Tuning a minibinder against a Brassica aminotransferase domain

The binder covers a mostly hydrophobic patch, edged with charged side chains, on an aminotransferase class I/class II large domain-containing protein from Brassica. All structures and binding effects here are computed, and none has been tested by experiment.

Target sequence: MFLKDKTDLAYYKLKSIPSLTCYMKPAACTFFWTELNLSSFVDIEDDDDFCEKLATEENLVLLPGIAFILKNWVRHSIDMDTPTLEDAFDRLESFCDRHSISGETPRKAVNGVN

Starting binder, 63 residues: MNEFIKKEIEEAIEFLEAYQAGNTDIPAKSSAAQEPKARIEDYSEENLSIAIRVLKKLLKKVN

Modelled complex:
């Protein structure tokens, strides 16, 4: 098992999730942090709210940064096998897309200009 | 399925509660204690209580 390979995978996957910003590719460690771009979401109030809804909707747990005096950051664990890590990022991407301003519900299709 | 994450949350709560109780002899074995952006000396009594409450709420979600 190579932690560097998992950190590379995580960093690569985050490129497709613009509502989360990873400022530095982490060294070989079992976790890393991203900053929430709260203004990119329609209905996420803070890191606590983000983590609560993510756990409810996707059964995926990130640690809210407010628990570590780092408000509006979240901590990702990568201490899992690669298929599980890939699945976690797919669920995270889906959640972030769904709550992002550009990912609004399709009910606006009744506007008639579609 | 999230057994590793559940364990991490439990260990963070245990560490923070020990610190809140004044037990500074507990080794920093939790990943929360080793976090470079979170320094234990930066936890005011209020922030420590908030951190514990937030983590316990999240733990209930994980079951």
């Amino acid at each position: 098992m190579f932690l560097k390979d998992k950190t590379d995978l995580a960093y690569y996957k985050l490129k497709s999730i613009p509502s989360l910003t990873c400022y530095m590719k982490p060294a070989a460690c079992t976790f890393f942090w991203t900053e929430l771009n709260l203004s990119s979401f329609v209905d996420i109030e803070d890191d606590d709210d983000f983590c609560e809804k993510l756990a409810t909707e996707e059964n995926l747990v990130l640690l809210p940064g407010i628990a570590f005096i780092l408000k509006n950051w979240v901590r990702h664990s990568i201490d899992m096998d690669t298929p599980t890590l890939e699945d976690a990022f797919d669920r995270l991407e889906s959640f972030c897309d769904r709550h992002s301003i550009s990912g609004e519900t399709p009910r606006k299709a009744v506007n008639g200009v579609n | 399925m999230n057994e590793f994450i559940k364990k991490e949350i439990e260990e963070a709560i245990e560490f923070l509660e020990a610190y809140q109780a004044g037990n500074t002899d507990i080794p920093a074995k939790s990943s929360a204690a080793q976090e470079p952006k979170a320094r234990i000396e930066d936890y005011s009594e209020e922030n420590l209580s908030i951190a514990i409450r937030v983590l316990k709420k999240l733990l209930k979600k994980v079951n």

The binder uses three helices. Helix 1 lies against target V61 and L63 and forms a salt bridge with target R75. Helix 2 meets the target's aromatic F31, W33 and F68. Helix 3 runs across target P64, I66 and A67 and reaches the acidic D48 and E52. Each step mutates the best design so far, called the template, and only a variant that outranks it takes its place.

Step 1. N47S in the binder is predicted to strengthen binding to the target. In helix 3, N47 rests against target I69, whereas the smaller serine only grazes it. Binder E35 also loses its packing against target F31 and W33. Withdrawing a polar amide from a hydrophobic neighbor may help, but the contacts offer no clear explanation. S47 enters the template.

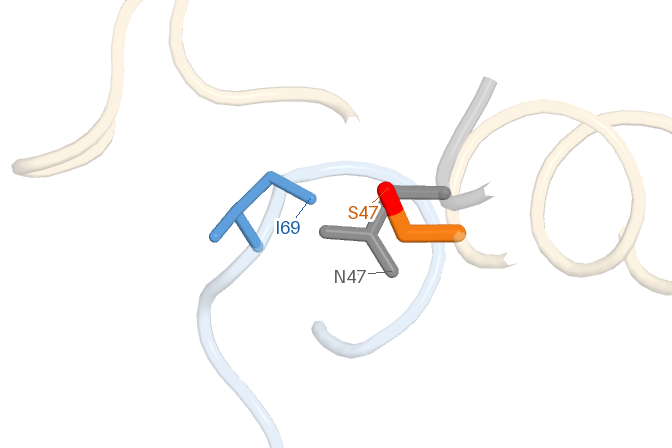
N47S beside target I69, with the old side chain in gray, the new one in orange and the target in blue. Only one of the repeated predictions is pictured each time, with dashes for its possible hydrogen bonds; the text counts only contacts that most of the models share.

Step 2. Following I26A, predicted affinity stays about level with the template's. Neither isoleucine nor alanine makes a lasting target contact from this loop position, which probably explains why the larger side chain is dispensable. The template keeps I26.

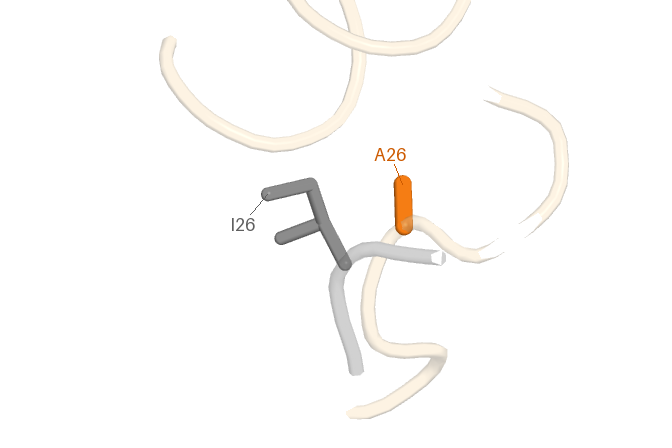
I26A, with no target residue near enough to be drawn.

Step 3. Benchmarked against the template, D25K+D42F+V62I ranks higher for predicted binding. Loop residue 25 stays clear of the target. At the end of helix 2, F42 brushes target I69, where aspartate had no stable contact, and near the C terminus I62 sits against target V61 as valine did. Binder E35 now packs against target F31, W33 and F68, while binder K61 loses a hydrogen bond to target T56. Added hydrophobic surface is a plausible cause, though no single mutation can take the credit. All three are carried forward.

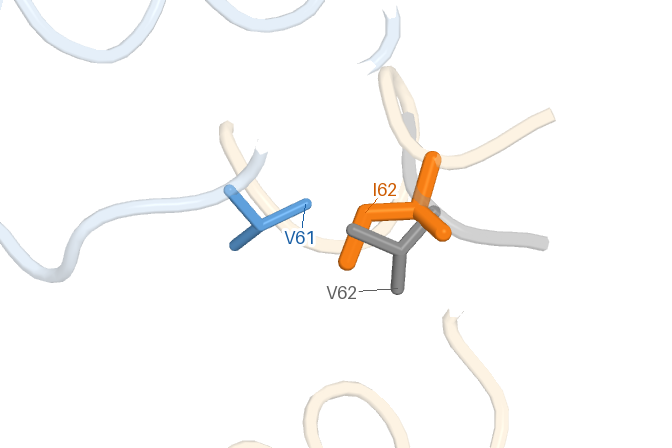
V62I beside target V61.

Step 4. I9F greatly weakens modeled binding. I9, in helix 1, nestles against target L63, and with phenylalanine there the binder can no longer be placed reliably on the target. Both residues are hydrophobic, so the likely problem is shape: a broad, rigid ring may not fit the space an isoleucine fills. I9 stays.

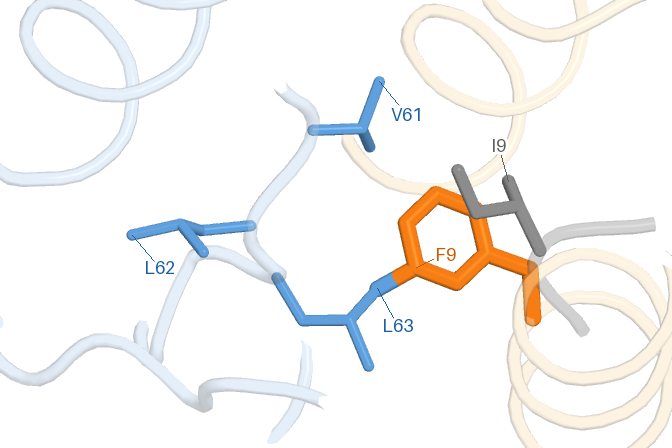
I9F with target V61, L62 and L63.

Step 5. Computed affinity is essentially maintained after K61N. In helix 3, K61 lies along target E52 and forms a salt bridge with it, while the shorter, neutral asparagine only skims target E52 and A55. This ion pair seems to add little, as is common where water competes for the charges. The template is unchanged.

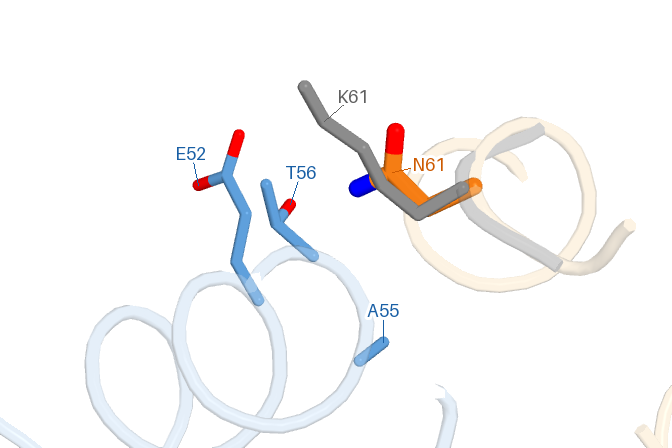
K61N with target E52, A55 and T56.

Step 6. Set against the template, the F42L variant ranks about equally for predicted binding. Leucine settles against target I69, which the phenylalanine ring only brushes. The fuller contact brings no evident gain, suggesting that either hydrophobic side chain serves here. F42 remains.

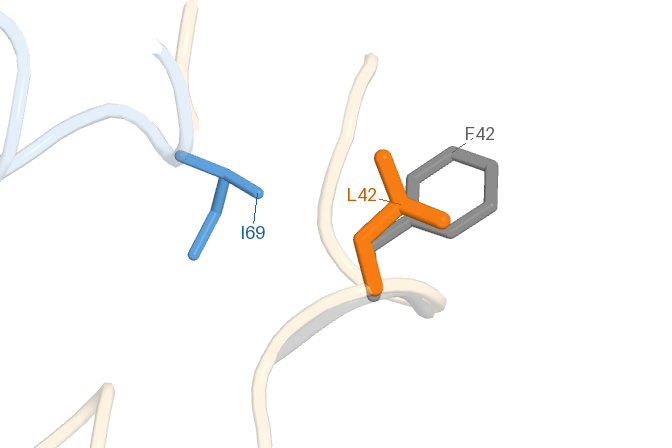
F42L next to target I69.

Step 7. N2H+K57H+K61Y is predicted to weaken binding sharply. In the template, N2 in helix 1 hydrogen bonds to target N59, K57 in helix 3 forms salt bridges with target D48 and E52, and K61 also pairs with E52. The variant has no dependable bound model from which to read contacts. Removing both positive charges facing the acidic patch could be responsible, but so could the change at position 2 or the new rings. None is kept.

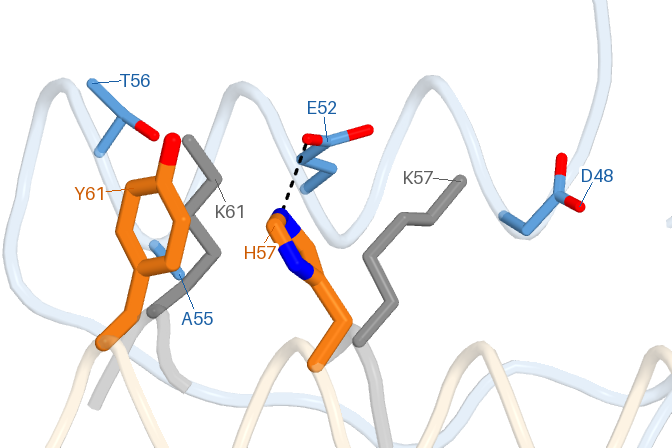
K61Y and K57H with target D48, E52, A55 and T56.

Step 8. After F4V+E35W+Y43E, expected affinity falls far below the template's. F4 in helix 1 had rested on target D79, and E35 in helix 2 on target F31, W33 and F68. Y43, in the following loop, had covered target A67 and I69 and hydrogen bonded to the A67 backbone. The variant's position on the target is uncertain. Tryptophan may crowd the aromatic cluster, and glutamate is a poor substitute for tyrosine's ring and hydroxyl, but the effects cannot be separated. The template stands.

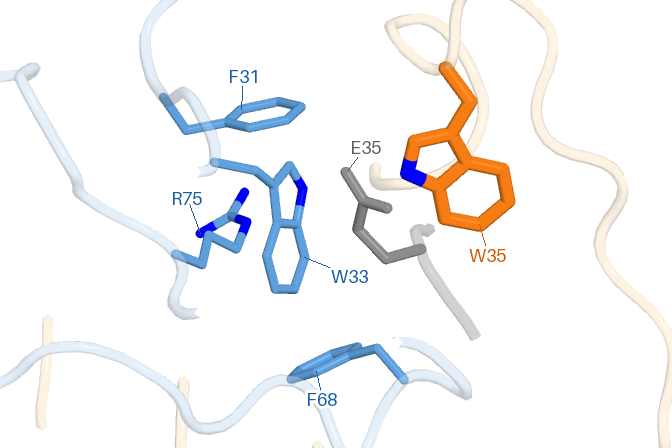
E35W overlaid on the template's pose, with target F31, W33, F68 and R75.

Step 9. Compared with the template, E35D ranks lower for predicted binding. Aspartate keeps the charge but is one methylene shorter. It hydrogen bonds to target W33 and gives up glutamate's packing against the aromatic cluster. Binder L55 and L58 also lose touch with target F68 and C51, respectively, although binder K61 regains its hydrogen bond to target T56. Reach therefore appears to matter at position 35, and glutamate stays.

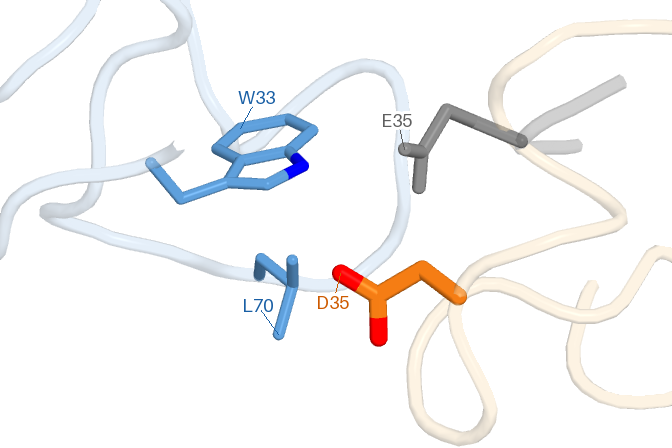
E35D with target W33 and L70, the earlier binder overlaid on the variant's pose.

Step 10. N2S+R39F+F42E severely weakens computed binding. The mutations replace N2, which hydrogen bonds to target N59, and two helix 2 residues: R39, which leans on target L70, and F42, which grazes target I69. No trustworthy complex emerges, so the loss cannot be traced to any one contact. All three are discarded.

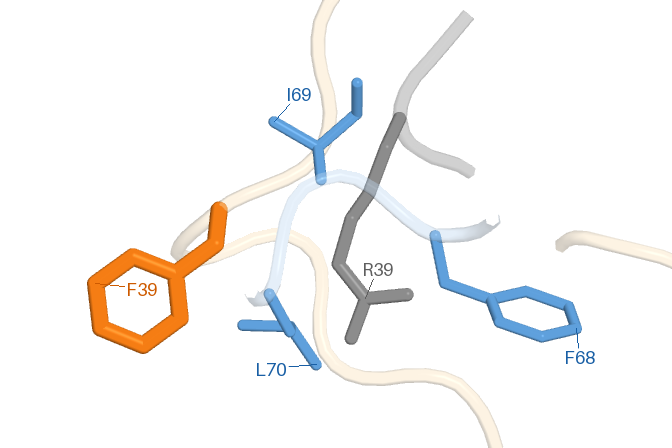
R39F overlaid on the template's pose, with target F68, I69 and L70.

Step 11. Predicted affinity drops steeply following L55I. From helix 3, L55 presses against target A67 and F68, while the isoleucine variant finds no well-defined binding arrangement. The two residues are isomers, but isoleucine branches closer to the backbone. That shift in bulk may be enough to spoil a close fit, and the template retains leucine.

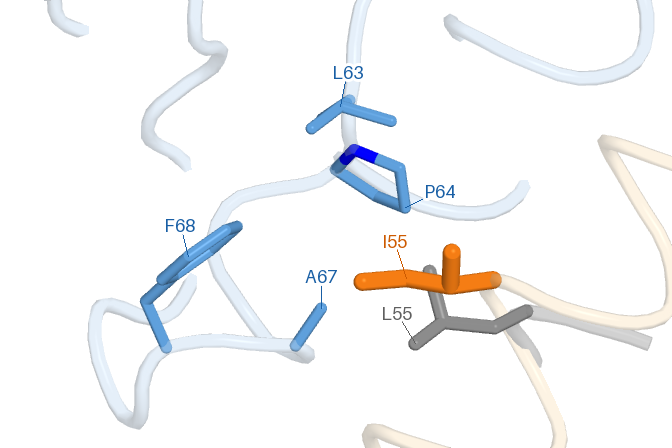
L55I with target L63, P64, A67 and F68.

Step 12. Benchmarked against the template, P36A ranks far higher for predicted binding. Both residues contact target F68 from helix 2. With alanine, binder A32 also packs against F68, while binder E35 stops packing against target W33. Proline lacks the amide hydrogen needed for a helical hydrogen bond, so removing it plausibly lets the helix sit more regularly over the ring. A36 joins the template.

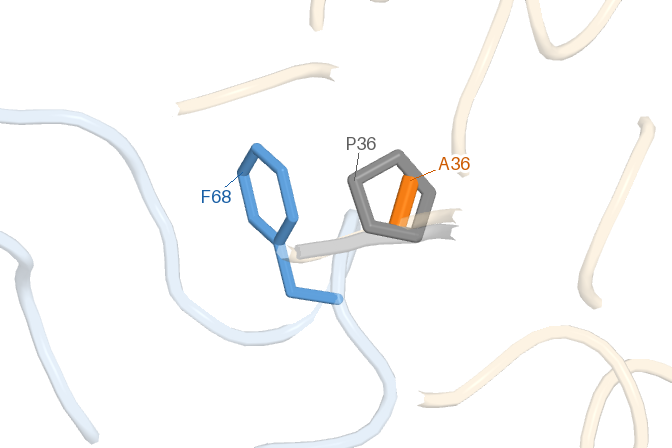
P36A beside target F68.

Step 13. F4K+A36L+F42E leaves modeled binding about as it is. K4 forms a salt bridge with target D79, replacing phenylalanine's faint contacts with target S77 and D79. L36 stays on target F68, and E42 only skims target I69, against which F42 packs in the current template. Binder E35 gains a salt bridge with target R75, binder R39 trades its contact with target L70 for hydrogen bonds to the F68 and I69 backbone, and binder M1 leaves target M80. Gains and losses may cancel, and none of the mutations is adopted.

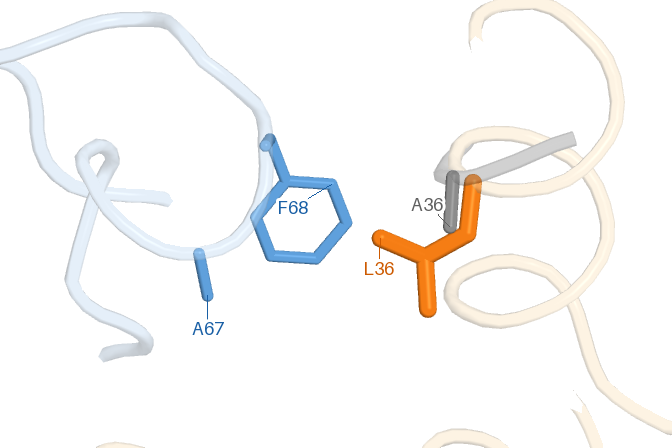
A36L with target A67 and F68.

Step 14. With A51G, expected affinity is roughly maintained. The alanine methyl in helix 3 rests on target A67, which glycine hardly reaches. Binder R39 picks up a contact with target I69, and binder M1 loses its contact with target M80. The methyl appears to contribute little, but removing it brings no advantage, so A51 stays.

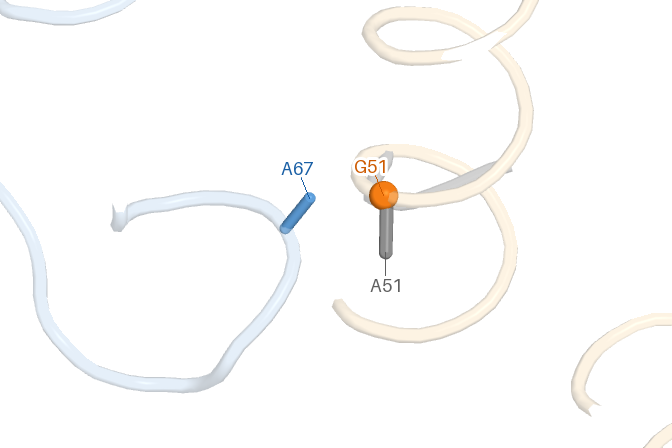
A51G next to target A67.

Step 15. Relative to the template, I9L+K29P+V54A ranks far lower for predicted binding. L9 still meets target L63, and loop residue 29 has no lasting target contact either way. In helix 3, however, A54 only grazes target D48, P64 and I66, against which valine sat snugly. Binder N2 loses its hydrogen bond to target N59, and new contacts from binder E35 and R39 do not compensate. Lost packing at 54 is the most visible suspect, though altered branching at 9 or a stiffened loop could also matter. The variant is set aside.

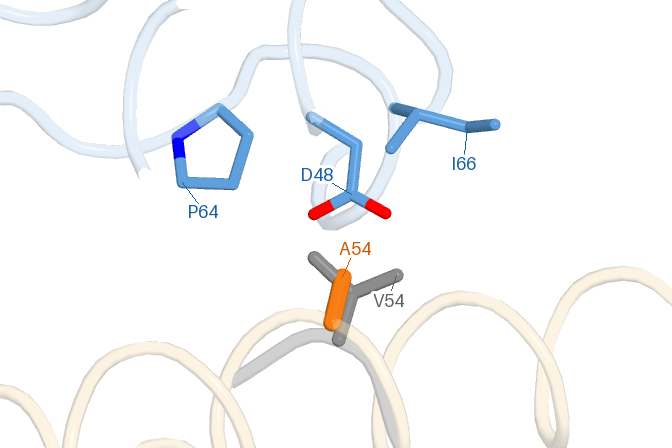
V54A with target D48, P64 and I66.

Step 16. A36M leaves predicted binding essentially unchanged. Methionine keeps the contact with target F68 and extends to target A67. Binder E35 gains a salt bridge with target R75, while binder M1 and F42 lose their packing against target M80 and I69. Since a long side chain does about as well as alanine, the gain in step 12 probably came from removing proline rather than from small size. A36 remains.

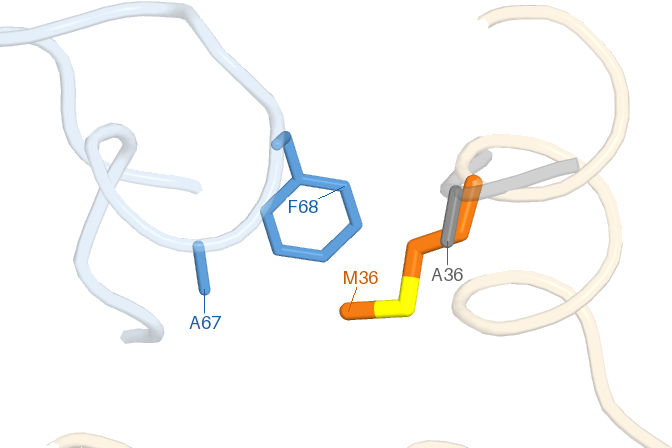
A36M with target A67 and F68.

Step 17. Computed affinity decreases following R39F on its own. Arginine's long, flexible side chain lies against target L70, whereas phenylalanine loses that contact and only brushes target F68. Binder E35 exchanges its hydrogen bond to target W33 for packing against it and gains a salt bridge with target R75. The rigid ring seems unable to follow arginine's path, despite the hydrophobic surroundings. R39 is retained.

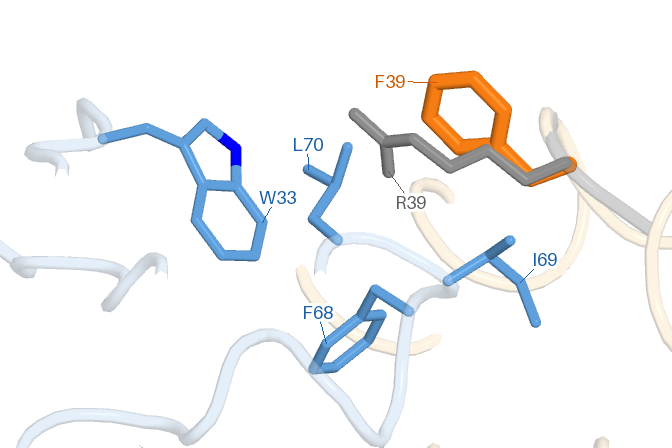
R39F with target W33, F68, I69 and L70.

The best design overall is the template from step 12, carrying D25K+P36A+D42F+N47S+V62I. It ranks far above the starting binder for predicted binding, and its interface is modeled with confidence.

Final sequence: MNEFIKKEIEEAIEFLEAYQAGNTKIPAKSSAAQEAKARIEFYSEESLSIAIRVLKKLLKKIN

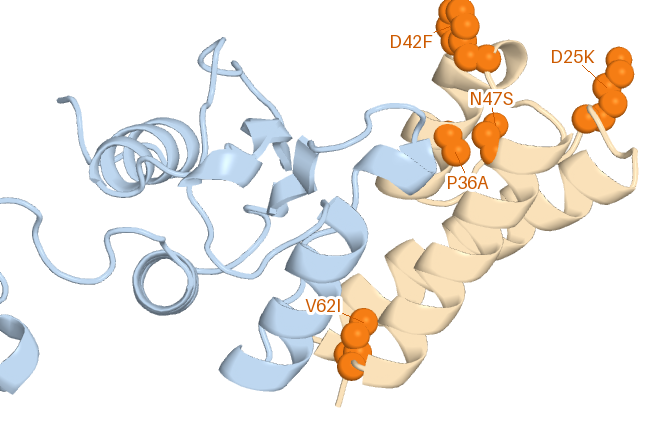
The whole final complex, with the target in pale blue, the binder in pale orange and the side chains that differ from the start as orange spheres.

Against this target, the predictions favor closely fitted aliphatic side chains on the hydrophobic patch: binder I9 on target L63, L55 on target A67 and F68, and probably V54 on target P64 and I66. Binder I5, L58 and I62 add cover over target V61. Along helix 2, they favor alanine or another helix-friendly residue at 36 over target F68, glutamate's reach at 35, and arginine over phenylalanine at 39.

Around this core, the favored model pairs binder K57 with target D48 and E52, E8 with target R75, N2 with target N59, and Y43 with the target A67 backbone, although no step isolates these contacts. Binder positions 26, 42, 51 and 61 each tolerate some change. The predictions argue against proline at 36, phenylalanine at 9, isoleucine at 55 and aspartate at 35. With less certainty, they also discourage shrinking V54, replacing Y43 or removing both lysines that face the target's acidic edge.